# Nanobody design against a cystatin domain-containing protein from Streptomyces sp. GS7

Target sequence: MAATYFGLKESSKRAGRTNFLGLAEIEKAETRTVAGTMYYIQVKAGESSCKVAEEANWTPEGCGATDPANAKSCTMRVVHRAWQTAAPYELMGGTCKEL

Starting nanobody, numbered sequentially along the chain: QVQLVESGGGLVQAGGSLRLSCAASGRTSRIYDMGWFRQAQGKEREFVATINLIGGGTYYTNSVKGRFTISRDDATNTVYLQMNSLKPEDTAIYYCAAARWEIFEDPPPEEYFDYWGQGTQVTVSS

The predicted pose of the binder on its target:
Amino acid sequence: MAATYFGLKESSKRAGRTNFLGLAEIEKAETRTVAGTMYYIQVKAGESSCKVAEEANWTPEGCGATDPANAKSCTMRVVHRAWQTAAPYELMGGTCKEL
Amino acid sequence: QVQLVESGGGLVQAGGSLRLSCAASGRTSRIYDMGWFRQAQGKEREFVATINLIGGGTYYTNSVKGRFTISRDDATNTVYLQMNSLKPEDTAIYYCAAARWEIFEDPPPEEYFDYWGQGTQVTVSS
């Protein structure tokens, strides 16, 4: 779950969105041990009510997709490096496309 | 269908500036990323810059950071590439491209872009 939420938040920042992409559904999640753990994540996600500028208020319960019927299909590759306590997650790439 | 038409290319001296434009027409409501690629004589086409059309987030290849700026005008469905401090190695055909998805890859692969313009020549002389 943490890698998924990080990936959606980071994708939203990279896109320049005003509101975070929120989770609608996890479709697939796989892991691979590399230098850390690589997460391969496929979700349905859509705009949430939570503003990127107010990230401190973000919660998994409050920041889901507000209209799941209009969700996009997103893929994300997120690496978790537990020894990097300040920034243990990194978004390595991904896409979002209209269903 | 989406059509992309580039303009603004030409000949400029090193250190100069040019602004490229890419006008999109057709079914543009499903275009979520637009960007610029370039191809120098005898080389493979390479990524230059993209802009996310939902949030305006921008992304640049390292060799153009600080010199090139990608921007958009939603009212006219036009994306611009402002090119400052031009160098002879910037000489290339510049292609506008558009994608039906948001792309977060570094660099974005060419195969993710569904629509392409015909290209506009930029020549930077010393």
């Amino acid at each position: 779950m943490a890698a998924t939420y990080f990936g959606l938040k980071e994708s939203s920042k990279r896109a320049g969105r005003t509101n975070f992409l929120g989770l609608a559904e996890i479709e697939k999640a796989e892991t691979r041990t590399v230098a850390g753990t690589m997460y391969y994540i496929q979700v349905k996600a859509g705009e949430s009510s939570c503003k990127v500028a107010e990230e401190a208020n973000w919660t998994p319960e409050g920041c889901g997709a507000t209209d799941p019927a209009n969700a996009k299909s997103c893929t994300m590759r997120v690496v978790h490096r537990a020894w990097q306590t300040a920034a243990p997650y990194e978004l390595m790439g991904g896409t979002c496309k209209e269903l | 269908q989406v059509q992309l038409v580039e303009s603004g290319g030409g000949l400029v001296q090193a250190g100069g500036s040019l602004r490229l434009s890419c006008a999109a027409s057709g079914r543009t409501s499903r275009i979520y990323d637009m960007g610029w690629f370039r191809q120098a004589q005898g080389k493979e086409r390479e990524f230059v810059a993209t802009i996310n059309l939902i949030g305006g987030g921008t992304y640049y290849t390292n060799s153009v950071k600080g010199r090139f700026t990608i921007s958009r005008d939603d009212a006219t469905n036009t994306v611009y590439l402002q090119m400052n401090s031009l160098k002879p190695e910037d000489t290339a055909i510049y292609y506008c491209a558009a994608a039906r998805w948001e792309i977060f890859e570094d660099p974005p692969p060419e195969e993710y872009f569904d629509y392409w313009g015909q290209g506009t020549q930029v020549t930077v002389s010393s």

Every structure and outcome here is a computed prediction, and none comes from a laboratory measurement.

## Step 1: I54Q, F104Y, E105Q

In the presence of I54Q, F104Y and E105Q, predicted binding falls far below that of the template, the best design so far. In CDR3, binder Y104 keeps the phenylalanine's packing on target S11, A15 and G94–C96. Binder Q105 loses the glutamate's salt bridge to target R77 and its hydrogen bond to the target G94 backbone. Those losses plausibly outweigh a new hydrogen bond from Q54 in CDR2 to target K72. The template stays.

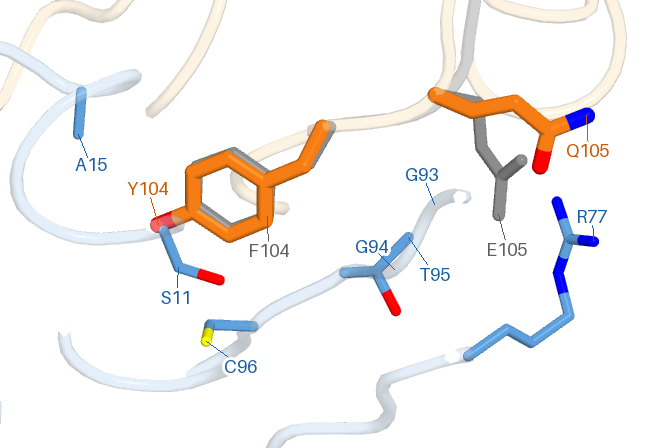
F104Y and E105Q near target S11, A15, R77 and G93–C96, with old side chains gray, new ones orange and target residues blue. Each close-up shows one of several predicted models, with close polar atoms joined by dashes; a bond that most other predictions lack is treated as absent in the text.

## Step 2: G55S, G57A, E102R

As far as predicted binding goes, G55S, G57A and E102R are strongly detrimental, and are dropped. In the template, both CDR2 glycines hydrogen bond backbone to backbone with target A15, while binder E102 forms salt bridges with target R17 and K72. Arginine there could repel both partners, but the variant has no reliable placement to confirm this.

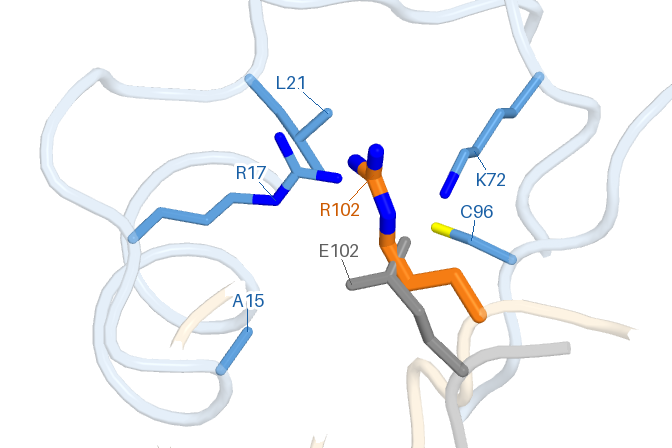
E102R overlaid on the earlier pose, near target A15, R17, L21, K72 and C96.

## Step 3: Y32R, G55S, E102Y

As long as Y32R, G55S and E102Y are included together, the binder is expected to underperform the template badly, so none is kept. Binder Y32 in CDR1 normally packs against target E98 and hydrogen bonds to it. Arginine could suit that acidic partner, but the model settles on no convincing complex. Serine at binder 55 or a bulky ring at 102 may disturb the backbone bonds to target A15 and C96.

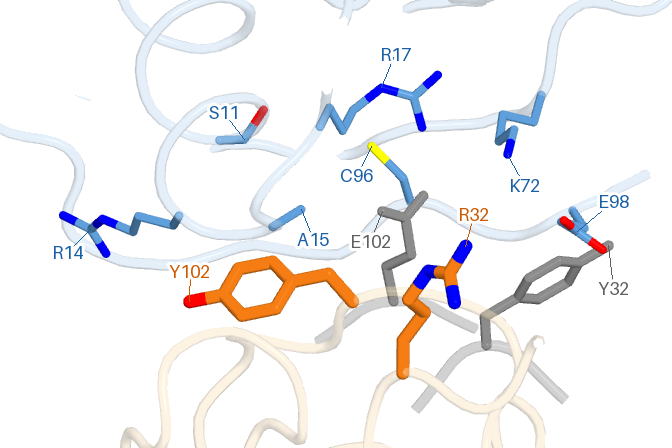
E102Y and Y32R near target S11, R14, A15, R17, K72, C96 and E98.

## Step 4: G57S, W101F, E105Q

Predicted affinity with G57S, W101F and E105Q is severely compromised, and the template stands. Binder W101 rests on target K97, and phenylalanine offers less surface. The variant's position is uncertain, leaving the effect of serine at binder 57 unreadable. As in step 1, E105Q removes the charge facing target R77, making it a reasonable suspect.

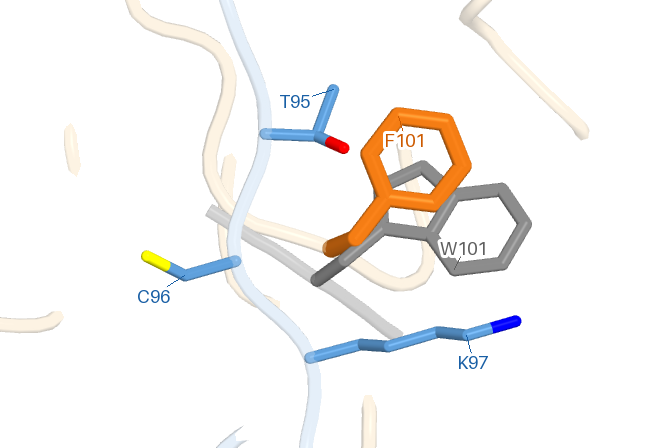
W101F beside target T95, C96 and K97.

## Step 5: Y32R, R100N, E102A

Swapped into the template, Y32R, R100N and E102A boost predicted binding. Binder R32 now hydrogen bonds to the backbone of target E98 and packs on E98 and L99. Binder R100 only grazed target K97, whereas N100 makes a backbone-to-backbone bond with target E98. Binder A102 gives up the salt bridges to target R17 and K72 but retains the backbone bond to target C96.

Elsewhere, binder R30 gains packing on target E98 and binder I103 on target T95, while binder F104 loses a backbone bond to target R14. A closer fit to the target's C-terminal end may explain the gain, though no change is isolated. All three enter the template.

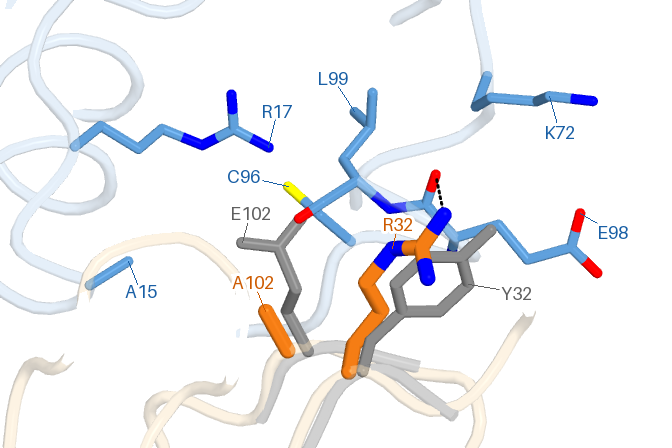
E102A and Y32R near target A15, R17, K72, C96, E98 and L99.

## Step 6: D33T, G57S, I103V

For predicted binding, D33T, G57S and I103V are highly detrimental and are left out. Binder D33 has no lasting target contact, G57 bonds to the target A15 backbone, and I103 lies against target T95. Valine might weaken that packing, but with no dependable pose, the contacts cannot account for so large a drop.

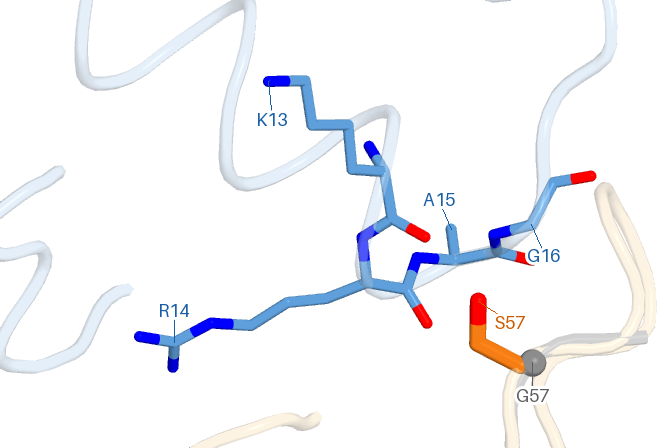
G57S overlaid on the earlier pose, beside target K13, R14, A15 and G16.

## Step 7: R32K, N52Y, Y112H

In the presence of R32K, N52Y and Y112H, modelled binding appears greatly diminished, and the template is retained. Lysine keeps the charge of binder R32 but lacks the flat guanidinium group that may suit target E98 and L99. Tyrosine could crowd target A15, where binder N52 packs, and histidine offers target T95 a smaller ring than binder Y112. These remain guesses, since the variant is not convincingly docked.

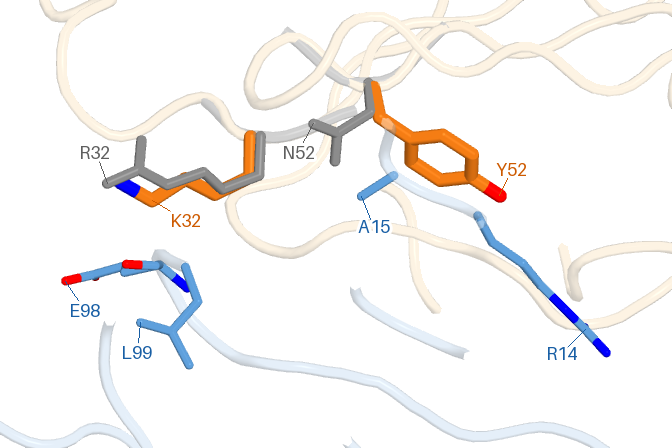
R32K and N52Y overlaid on the earlier pose, near target R14, A15, E98 and L99.

## Step 8: R32F, G57T, T58E

As far as predicted binding goes, R32F, G57T and T58E do substantial harm and are discarded. No trustworthy complex emerges. Phenylalanine cannot supply the side-chain hydrogen bonding that binder R32 offers target E98, and branched threonine may strain CDR2 where G57 meets target A15. Binder T58 only brushes target R14, so any benefit from an acid there goes unseen.

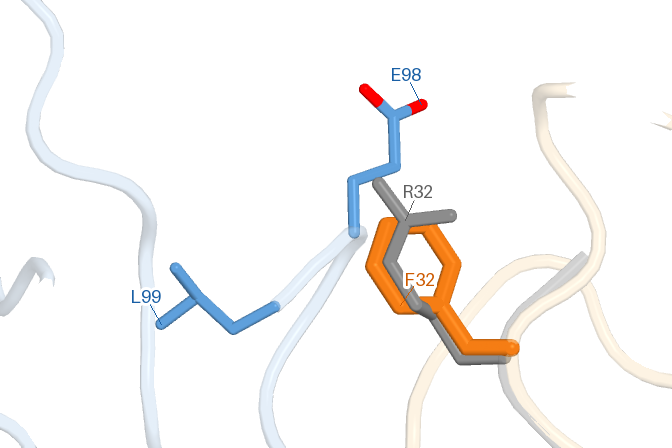
R32F overlaid on the earlier pose, beside target E98 and L99.

## Step 9: I54M, G55R, E105S

With I54M, G55R and E105S included, the binder is expected to trail the template by a wide margin, so they go no further. Its placement is unresolved. Binder I54 has only marginal contact with target R17 and L99, which casts more suspicion on the other changes. Arginine at binder 55 brings bulk and charge near a basic stretch of the target, and serine at 105 cannot replace the salt bridge to target R77.

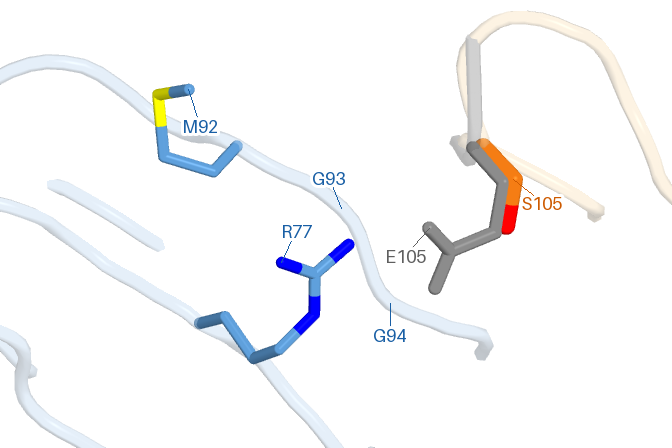
E105S overlaid on the earlier pose, near target R77 and M92–G94.

## Step 10: G55F, G57D, A102V

Predicted affinity with G55F, G57D and A102V is heavily compromised, and the template carries on. All three replaced binder residues bond through their backbones, the glycines to target A15 and the alanine to target C96. Larger side chains might obstruct such close approaches, although the model gives no firm pose in which to check.

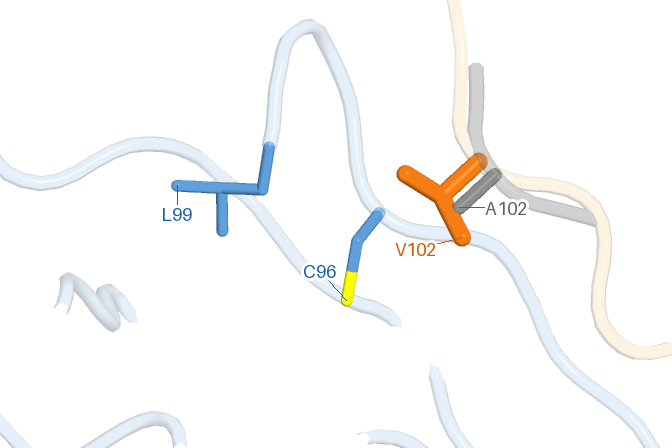
A102V overlaid on the earlier pose, beside target C96 and L99.

## Step 11: G57P, F104L, E105H

Swapped into the template, G57P, F104L and E105H sharply impair predicted binding and are rejected. The binding mode becomes uncertain. Binder F104 spans target S11 and R14 on the helix and L91 and G93–C96 on the strand, an area leucine probably covers less well. Proline restricts the CDR2 backbone and removes its NH, while histidine at binder 105 offers target R77 no negative charge.

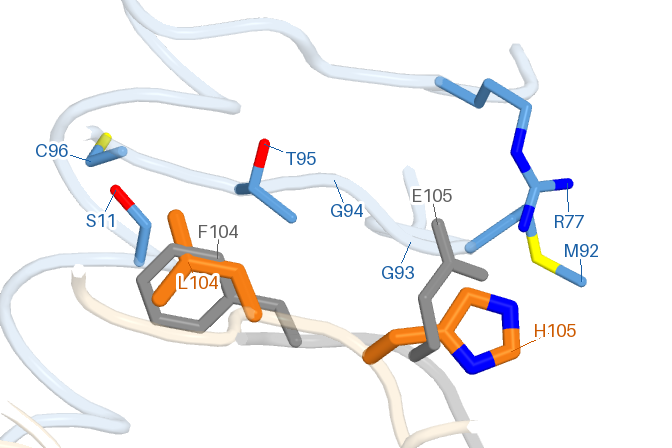
F104L and E105H overlaid on the earlier pose, near target S11, R77 and M92–C96.

## Step 12: R30Y, I54D, F104N

For predicted binding, R30Y, I54D and F104N are very damaging, leaving the template as it is. Tyrosine removes the salt bridge between binder R30 and target E98, and small, polar asparagine seems a poor substitute for the F104 ring. Aspartate at binder 54 could attract target R17, but no credible pose shows this.

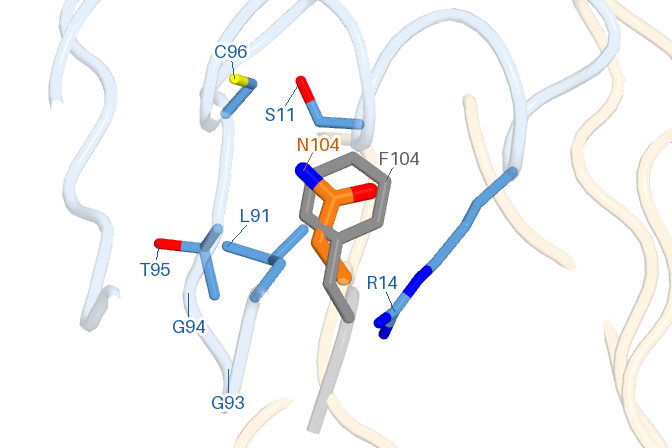
F104N overlaid on the earlier pose, near target S11, R14, L91 and G93–C96.

## Step 13: I54L, G55Y, E105L

In the presence of I54L, G55Y and E105L, predicted binding is far weaker, and the changes are set aside. The model cannot place the variant with confidence. Leucine is a mild swap at the peripheral binder position 54. More likely culprits are the ring added at binder 55, beside target A15, and the hydrophobic residue now facing charged target R77.

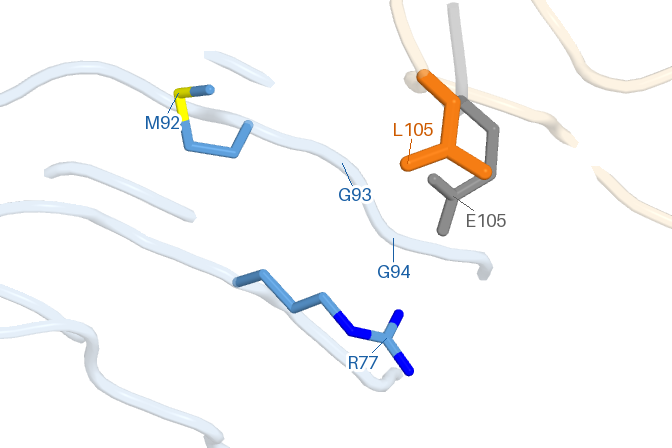
E105L near target R77, M92, G93 and G94.

## Step 14: D33T, L53R, W101R

As far as predicted binding goes, D33T, L53R and W101R are beneficial. Binder R101 keeps the tryptophan's packing on target T95 and K97 and adds a hydrogen bond to T95, despite the like charge of K97. Its long chain and polar tip seem to suit this surface. Binder R53 skims target A15, G16 and E98, where leucine had no steady contact, and position 33 still makes none.

CDR1 also rearranges. Binder R30 trades its packing and salt bridge with target E98 for a bond to that residue's backbone, while binder R32 moves its backbone-directed bond from target E98 to A15 and packs there. The changes join the template together, their separate contributions unknown.

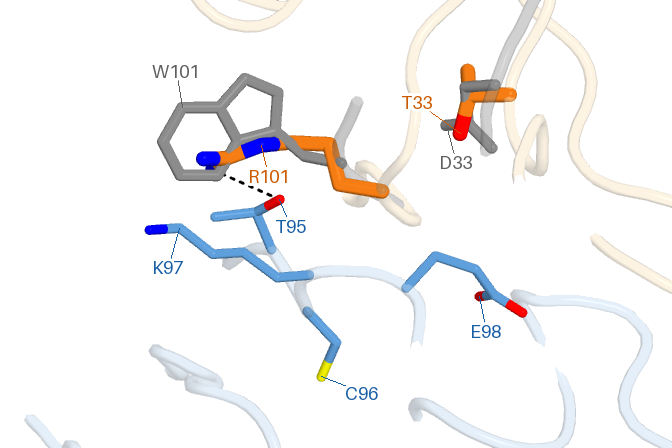
W101R and D33T, shown with target T95, C96, K97 and E98.

## Step 15: R53W, R101L, I103V

With R53W, R101L and I103V included, the binder is expected to fall well short of the template, which is kept. Leucine cannot make the side-chain hydrogen bond from binder R101 to target T95. Binder R53 and I103 touch the target only lightly, and without a secure pose the contacts say little about replacing them.

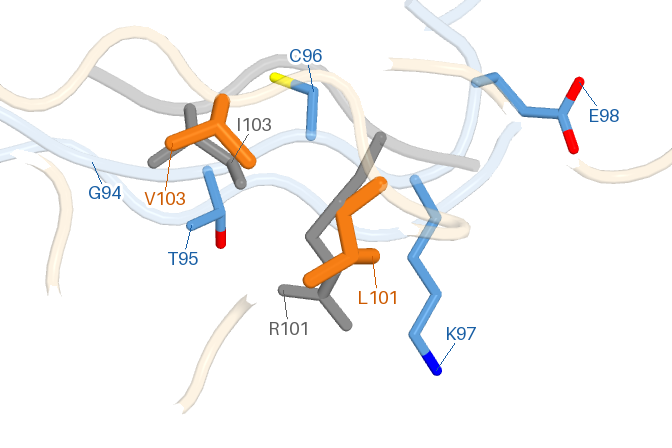
R101L and I103V beside target G94–E98.

## Step 16: R30K, N100A, R101Y

Predicted affinity with R30K, N100A and R101Y is greatly compromised, so none is adopted. Lysine may not reproduce the bonds from binder R30 to the backbone of target E98 and L99. Alanine could in principle keep the backbone bond of binder N100 to target E98, and tyrosine could pack on target T95 and K97 as tryptophan did. The variant docks unreliably, and the cause stays open.

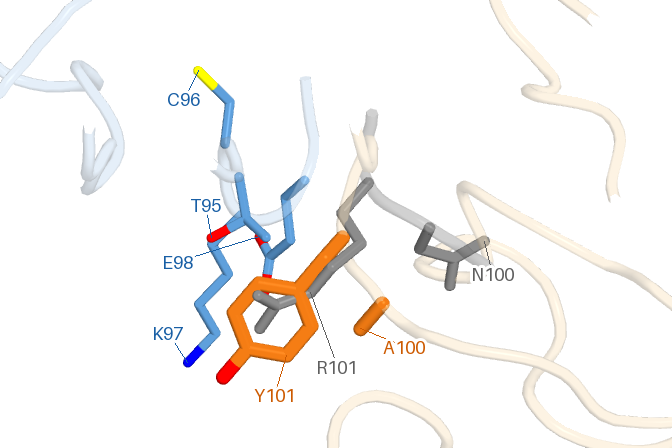
R101Y and N100A beside target T95–E98.

## Step 17: I54R, G57S, Y112F

Swapped into the template, I54R, G57S and Y112F boost predicted binding and are carried forward. The backbone of binder G57 by now bonds to target R14. Serine keeps that bond, adds another to the R14 backbone and packs on the residue, and binder Y59 gains a hydrogen bond to it too. Binder R54 barely reaches target G16, like the isoleucine, and F112 packs on target T95 as the tyrosine did.

A firmer hold on the end of the target helix is the likeliest explanation. G57S also appears in the much weaker variants of steps 4 and 6, so either its companions are at fault there or it depends on the surrounding sequence.

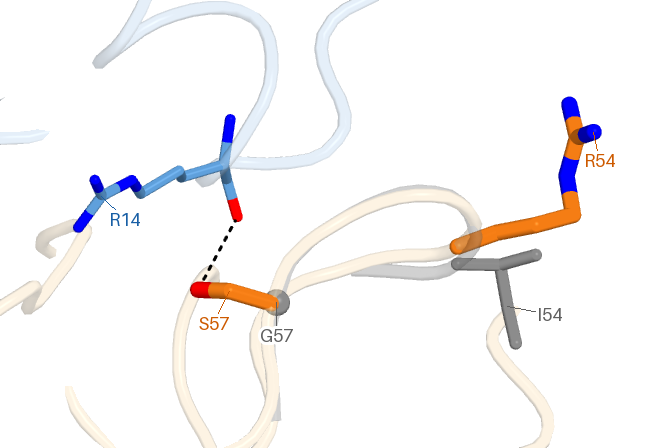
G57S and I54R, shown with target R14.

## The resulting design

The best design combines steps 5, 14 and 17. Its predicted binding is far better than the starting nanobody's, and its interface is modelled with confidence.

Final sequence: QVQLVESGGGLVQAGGSLRLSCAASGRTSRIRTMGWFRQAQGKEREFVATINRRGGSTYYTNSVKGRFTISRDDATNTVYLQMNSLKPEDTAIYYCAAANRAIFEDPPPEEFFDYWGQGTQVTVSS

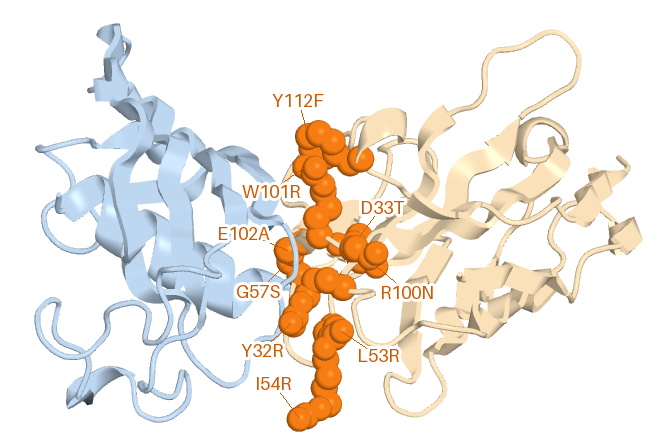
The whole final complex, with the target pale blue, the binder pale orange and side chains that differ from the start as orange spheres.

## What this target wants

The predictions favor a CDR3 that makes backbone bonds to target G94, C96 and E98, through binder F104, A102 and N100. They favor phenylalanine at 104 between the target's helix and strand, glutamate at 105 facing target R77, and small alanine at 102. Arginine at binder 101 and a six-membered aromatic ring at 112 cover target T95.

Around that core, they favor binder arginines at 30 and 32 for the target's acidic end, E98 and L99. In CDR2, polar N52, S57 and Y59 hold target R14.

Every variant that replaces binder G55, F104 or E105, or shortens I103, is predicted to bind far worse, as are those with residues larger than alanine at 102 other than the original glutamate. These are the changes to avoid first, though each is tested only in combination with others.